# Shaping a minibinder to a bacterial response regulator

The target was a bacterial response regulator, a type of protein that relays signals in two-component systems.

Target sequence: MRKSKQRTVLVVDDEEFIGSILKRMLESVGHSVVVCSSSVEALAVSRTVEPELVISDFNLPGYQDGVDLCLAIRQAANRNVPAIIISGQTNNARKSQQNGFAFLGKPLKKMQLLNLVDNCLNYSAPVG

Starting binder, 88 residues: MDSDDDLYDALFRFQSRVERDLKKFFRKYRENGGVDPEDFERLAEEFLGELEEILKEYEPSPAESAEFLELFEREMEREWERFLRENQ

Structure prediction before any mutation:
Amino acid sequence: MRKSKQRTVLVVDDEEFIGSILKRMLESVGHSVVVCSSSVEALAVSRTVEPELVISDFNLPGYQDGVDLCLAIRQAANRNVPAIIISGQTNNARKSQQNGFAFLGKPLKKMQLLNLVDNCLNYSAPVG
Amino acid sequence: MDSDDDLYDALFRFQSRVERDLKKFFRKYRENGGVDPEDFERLAEEFLGELEEILKEYEPSPAESAEFLELFEREMEREWERFLRENQ
Repeated sequence: MRKSKQRTVLVVDDEEFIGSILKRMLESVGHSVVVCSSSVEALAVSRTVEPELVISDFNLPGYQDGVDLCLAIRQAANRNVPAIIISGQTNNARKSQQNGFAFLGKPLKKMQLLNLVDNCLNYSAPVG
Repeated sequence: MDSDDDLYDALFRFQSRVERDLKKFFRKYRENGGVDPEDFERLAEEFLGELEEILKEYEPSPAESAEFLELFEREMEREWERFLRENQ
């Protein structure tokens, strides 16, 4: 049995511990994962790896939040790159969802995250 | 979902608590004019103890356990170094 084309997920979080947890979990279900620790790194890396999904913490070091980063990646790629924004503050859900990005509140739950990842990578089948 | 209470869920809950408790720790310093450096060391040791208990309960591979512990220790060292620079 051969895998189909590799699905690449870009994870952006300045905390190495959570980034490693996400990487291990997503790799365990067959995704290729690149972890970045800043918005500047993530934007640069996105041009090379062309991620099919971005998972970003809302709070990132510097002047950009995770929504700003995902908008910048979408613009640079000139395509609608799906994203999941993660935050411990639920009021950040509005900014994320208004820009077409999914939102998950902390603490994360494995199955909720994996289901949302699957939805973002495959989005709903067309309604007939 | 049968996997809702596995290692990753425990690690996610652990990390959320660490983030909350570190914010409280740094806020206390700002409000009270100083925090004993030994208090941070004690807090970090308590977190490591909790992580060790999670790893004992779910028993990932020895390599995974070592990696999680090393990454967390490095994260605590980074938090302490940031604290020192910002409060010189």

The site centered on a target helix bearing hydrophobic F17, I18, I21, L22 and M25 alongside polar S20 and R24. Acidic D14, E15 and E16 lay at one edge, and the lysine-rich stretch from K106 to K110 at another. The binder met this surface mainly with helices 1 and 3.

All structures and binding effects here were computed, not measured. Each candidate was compared with the parent, the best design up to that point, and replacement positions always refer to the binder.

## The acidic edge

The first candidate combined D to W at position 4 with E to K at position 75, and it ranked level with the parent. Position 4 made no steady target contact either way. K75 turned repulsion with target E15 into a salt bridge, but gave up packing there and a hydrogen bond to the backbone of target E16. These changes may have offset each other.

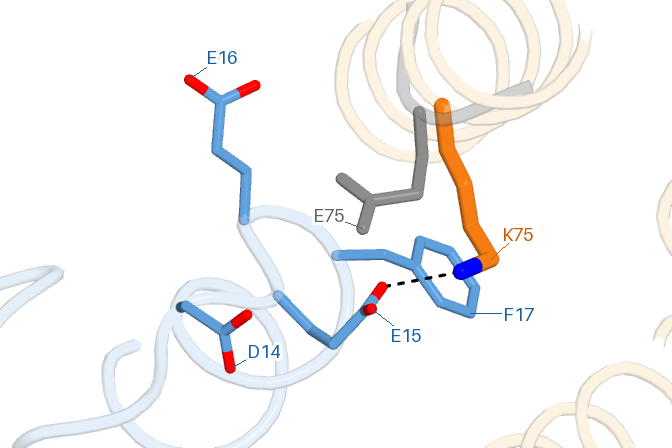
E to K at position 75 beside target D14, E15, E16 and F17, with the old side chain gray, the new one orange and target residues blue. Each close-up shows one of several predicted models, with close polar atoms joined by dashes; the text follows the consensus of the predictions, so the two can differ.

R to E at position 74 left predicted binding essentially unchanged. A salt bridge with target E16 became a close approach of like charges, so that pairing apparently contributed little.

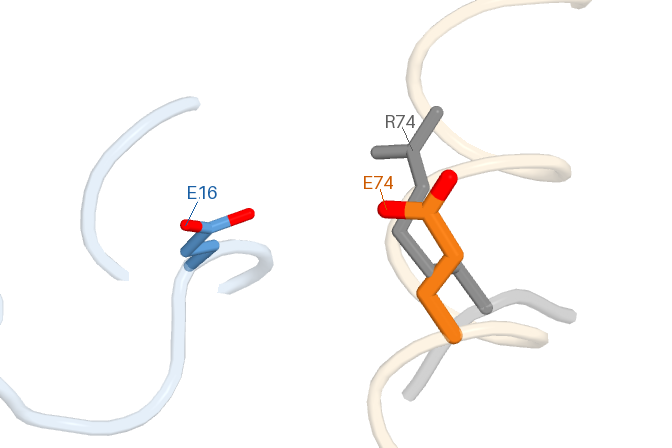
R to E at position 74, with target E16.

## The central helix and the binder's amino terminus

Y to F at position 8, together with F to L at position 68, ranked about the same as the parent. Binder F8 kept the tyrosine's packing against target I21, R24, M25 and K110, suggesting that the hydroxyl was dispensable. The smaller L68 still touched target F17 but no longer reached I21 or R24.

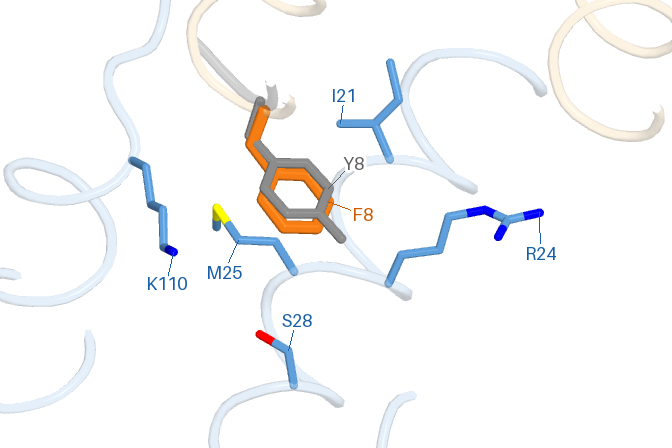
Y to F at position 8, with target I21, R24, M25, S28 and K110.

With L to H at position 51, the binder was predicted to bind far more weakly. Histidine packed against target F17 as leucine had, but binder F14 lost its contact with that ring. A polar imidazole probably suited this hydrophobic cluster poorly.

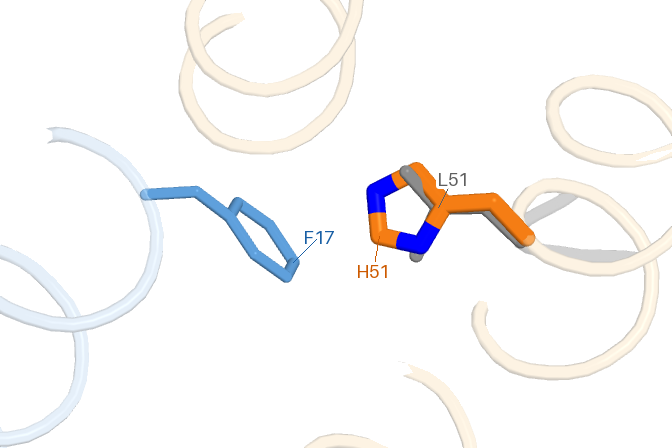
L to H at position 51, with target F17.

M to L at position 1 had no appreciable effect on predicted binding. Neither side chain made lasting contact with the target.

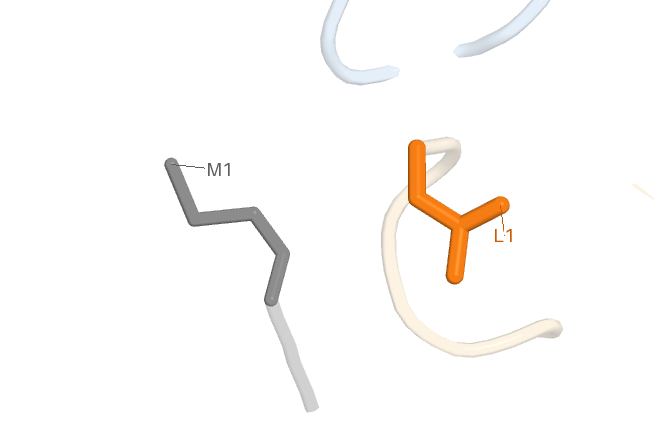
M to L at position 1, with the old binder overlaid on the new pose and no target residue near enough to draw.

L to T at position 71 was predicted to improve binding. Leucine had rested against target E16. Threonine kept that contact, and also packed against and hydrogen-bonded to target S20, although binder Y8 lost touch with target I21. A small hydroxyl-bearing side chain plausibly matched this polar spot better. This candidate became the parent, and T71 was carried forward.

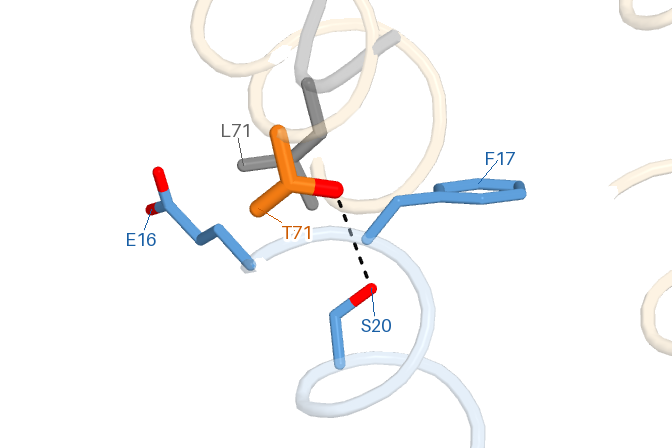
L to T at position 71, with target E16, F17 and S20.

## Between the target's helix and its lysine-rich loop

F to Q at position 12 ranked far lower than the parent. The ring had bridged target I21, L22 and M25 to L108 and K109. Glutamine touched only target P107 and L108, hydrogen-bonding to the latter's backbone. Binder D9 traded its bond to the target K110 backbone for a salt bridge with K109, while binder Q15 and E19 lost their polar links to target E15 and K106. The new contacts apparently could not replace the ring's hydrophobic packing.

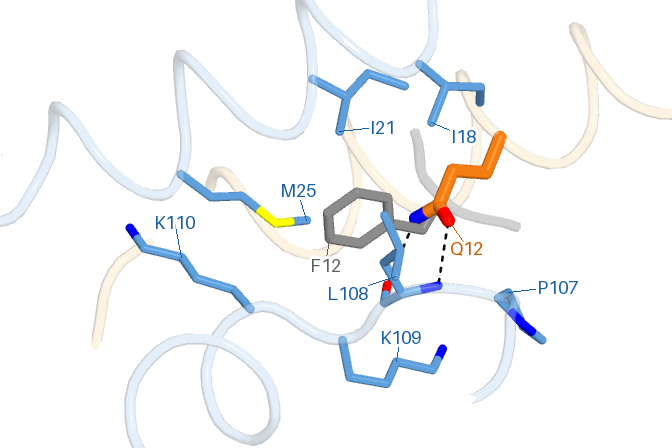
F to Q at position 12, with target I18, I21, M25 and P107 through K110.

Pairing R to K at position 13 with E to K at position 46 made little difference to the ranking. Either basic side chain at 13 only grazed target P107, and position 46 stayed clear of the target.

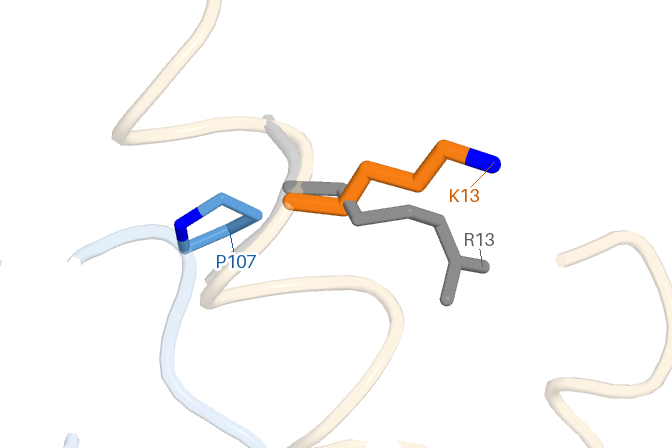
R to K at position 13, with target P107.

F to D at position 12 was predicted to impair binding severely. No reliable bound arrangement emerged, so the aspartate's contacts could not be assigned. As with glutamine, losing the ring was a likely cause, perhaps compounded by placing a charge against a nonpolar surface.

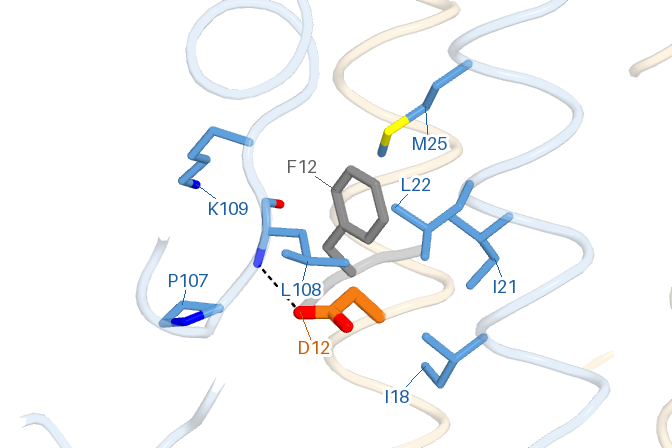
F to D at position 12, with target I18, I21, L22, M25, P107, L108 and K109.

## The exposed helix face and the adjoining backbone

After L to M at position 11, predicted binding was much as before. Methionine preserved the leucine's contact with target I21 and extended to F17. Elsewhere, binder E75 gained packing against target F17, and binder R78 lost a hydrogen bond to the backbone of target D14. Either hydrophobic side chain seemed adequate.

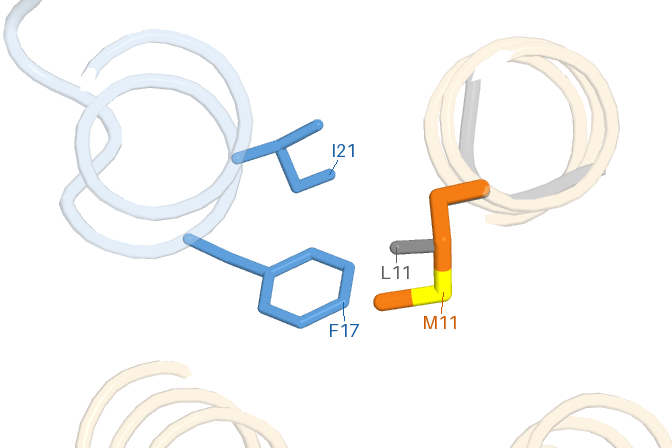
L to M at position 11, with target F17 and I21.

E to F at position 67 also ranked alongside the parent. A salt bridge with target R24 gave way to ring packing against target S20 and R24. Arginine offers both a charge and a broad surface, which may explain why either partner served.

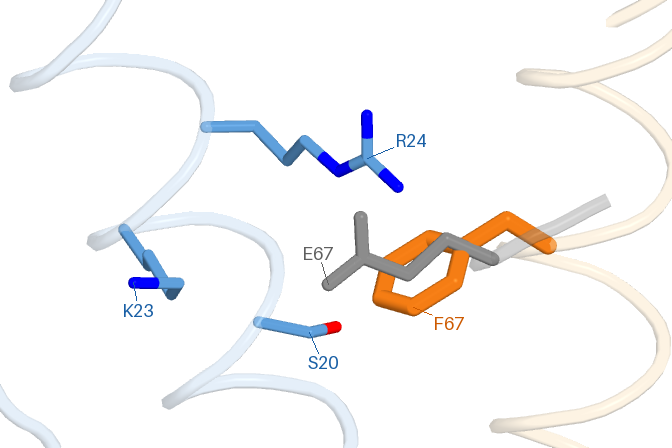
E to F at position 67, with target S20, K23 and R24.

The candidate with D to Q at position 9 was predicted to bind more weakly. Aspartate had hydrogen-bonded to the backbone of target K110, whereas glutamine bonded to that of L108. Binder Y8 and L11 gained some packing, but binder F12, Q15 and E19 lost contacts with target L22, E15 and K106, respectively. The longer, neutral side chain may have shifted how helix 1 sat.

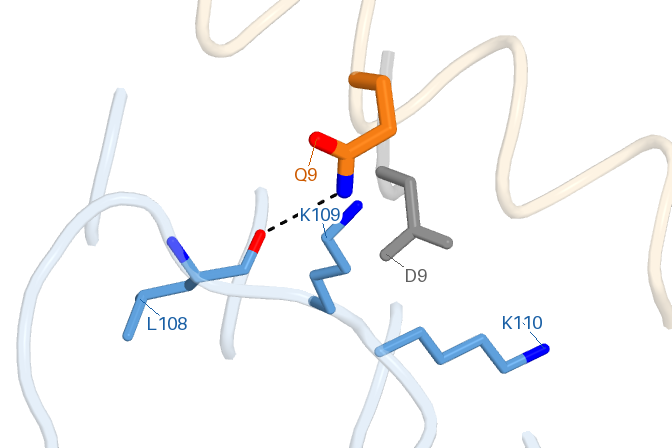
D to Q at position 9, with target L108, K109 and K110.

A to F at position 63 neither raised nor lowered the ranking appreciably. The ring packed against target R24, which alanine had only brushed, but binder E64 stopped doing so. One contact seemed simply to substitute for another.

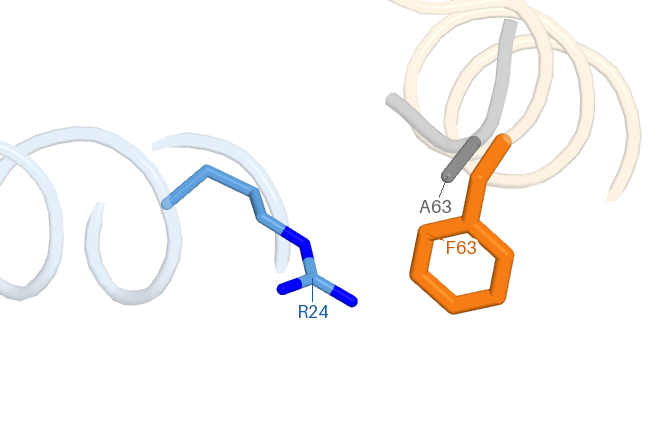
A to F at position 63, with target R24.

F to L at position 14, combined with E to Q at position 67, was predicted to bind about as tightly as the parent. Binder L14 lost the ring's contact with target F17, and binder Q67 merely skimmed target R24 in place of a salt bridge. Neither interaction appeared essential. This also suggested that losing the F14 contact did not alone explain the cost of H51.

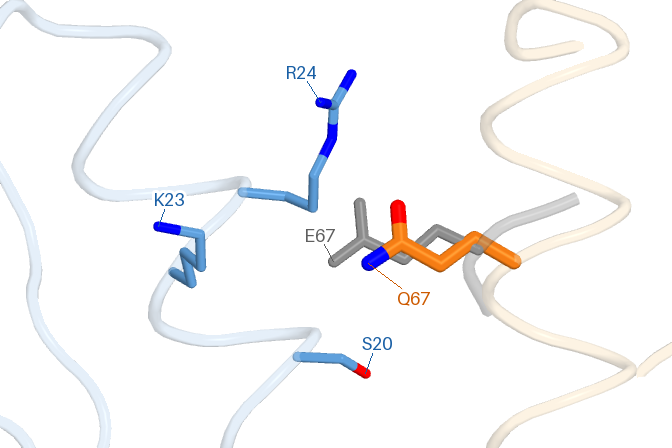
E to Q at position 67, with target S20, K23 and R24.

## The basic and acidic flanks

F to Q at position 12 with E to Q at position 75 ranked much lower. Binder Q12 again left the target's hydrophobic helix residues for P107 and L108. Binder Q75 removed the repulsion with target E15, but also lost hydrogen bonds to the backbone of target E16 and F17. Since Q12 alone had incurred a large predicted penalty, it probably dominated here.

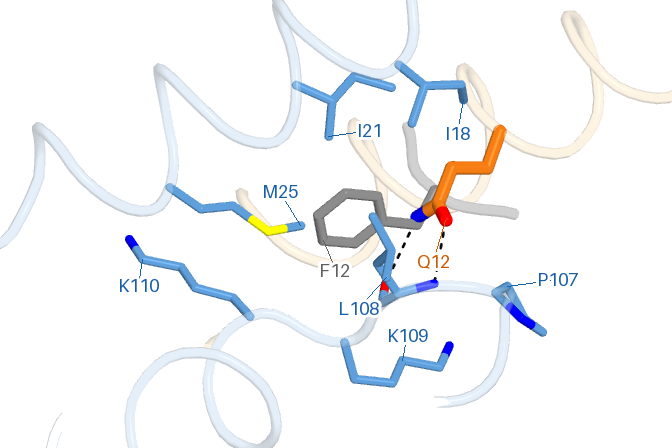
F to Q at position 12, with target I18, I21, M25 and P107 through K110.

D to E at position 9 was predicted to impair binding. Glutamate kept both the charge and the hydrogen bond to the target K110 backbone, and added packing against target K109 and K110, so the contacts did not explain the decline. Because glutamine and glutamate are both one methylene longer than aspartate, length may have mattered.

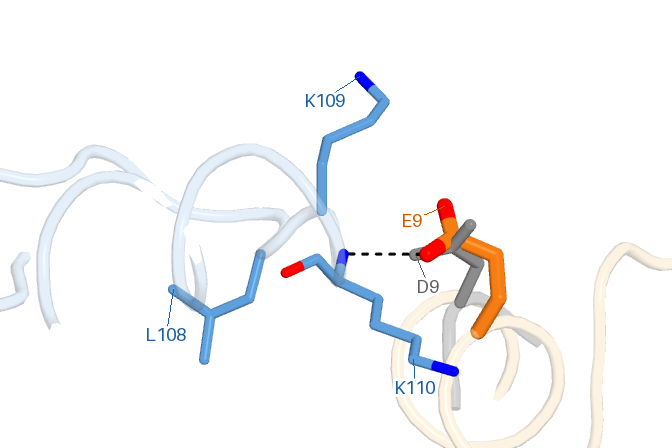
D to E at position 9, with target L108, K109 and K110.

With Q to N at position 15 and E to Q at position 75, the candidate was predicted to bind more tightly. The shorter binder N15 retained the hydrogen bond to target E15 and the packing against target F17 and I18. Binder Q75 still touched target E15, now without repulsion, but gave up the backbone hydrogen bonds to target E16 and F17. Relief of charge crowding or a snugger amide could have helped, though neither replacement was tested alone. Both were kept.

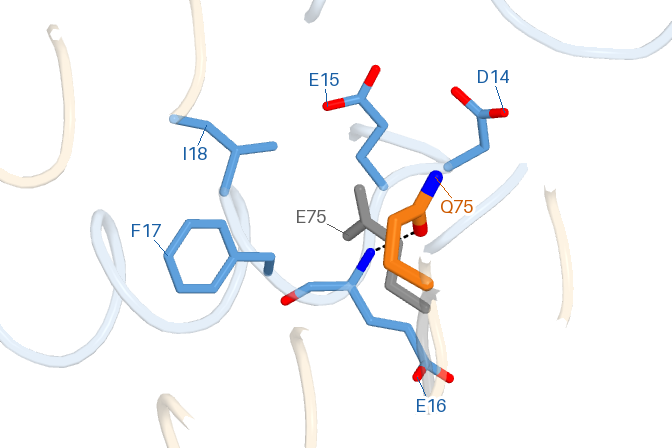
E to Q at position 75, with target D14, E15, E16, F17 and I18.

## The resulting interface

That candidate was the best overall. It carried N15, T71 and Q75, ranked higher than the starting design and had a confidently predicted interface. In its model, binder D6, R78 and R82 also formed salt bridges with target K110, E16 and D14, respectively.

Final sequence: MDSDDDLYDALFRFNSRVERDLKKFFRKYRENGGVDPEDFERLAEEFLGELEEILKEYEPSPAESAEFLETFERQMEREWERFLRENQ

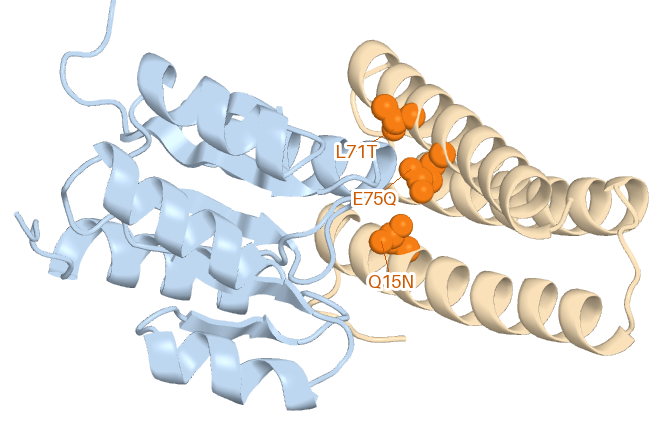
The whole final complex, with the target pale blue, the binder pale orange and side chains that differ from the start as orange spheres.

## What the target wants from a binder

The predictions favored a hydrophobic center, with binder F12 spanning the target's helix and loop and binder L51 against target F17. Polar or charged replacements at these positions brought the largest predicted losses and are the ones to avoid. Surrounding binder positions 8, 11, 14 and 68 tolerated the hydrophobic alternatives tried.

At the edges, the predictions favored short polar side chains: aspartate at binder position 9 for the target K110 backbone, rather than the longer glutamate or glutamine, and threonine at 71 for target S20. Near target E15, they favored the neutral amides N15 and Q75 as a pair. The binder's salt bridges from positions 67 and 74 appeared optional, and added bulk beside target R24 brought no predicted gain.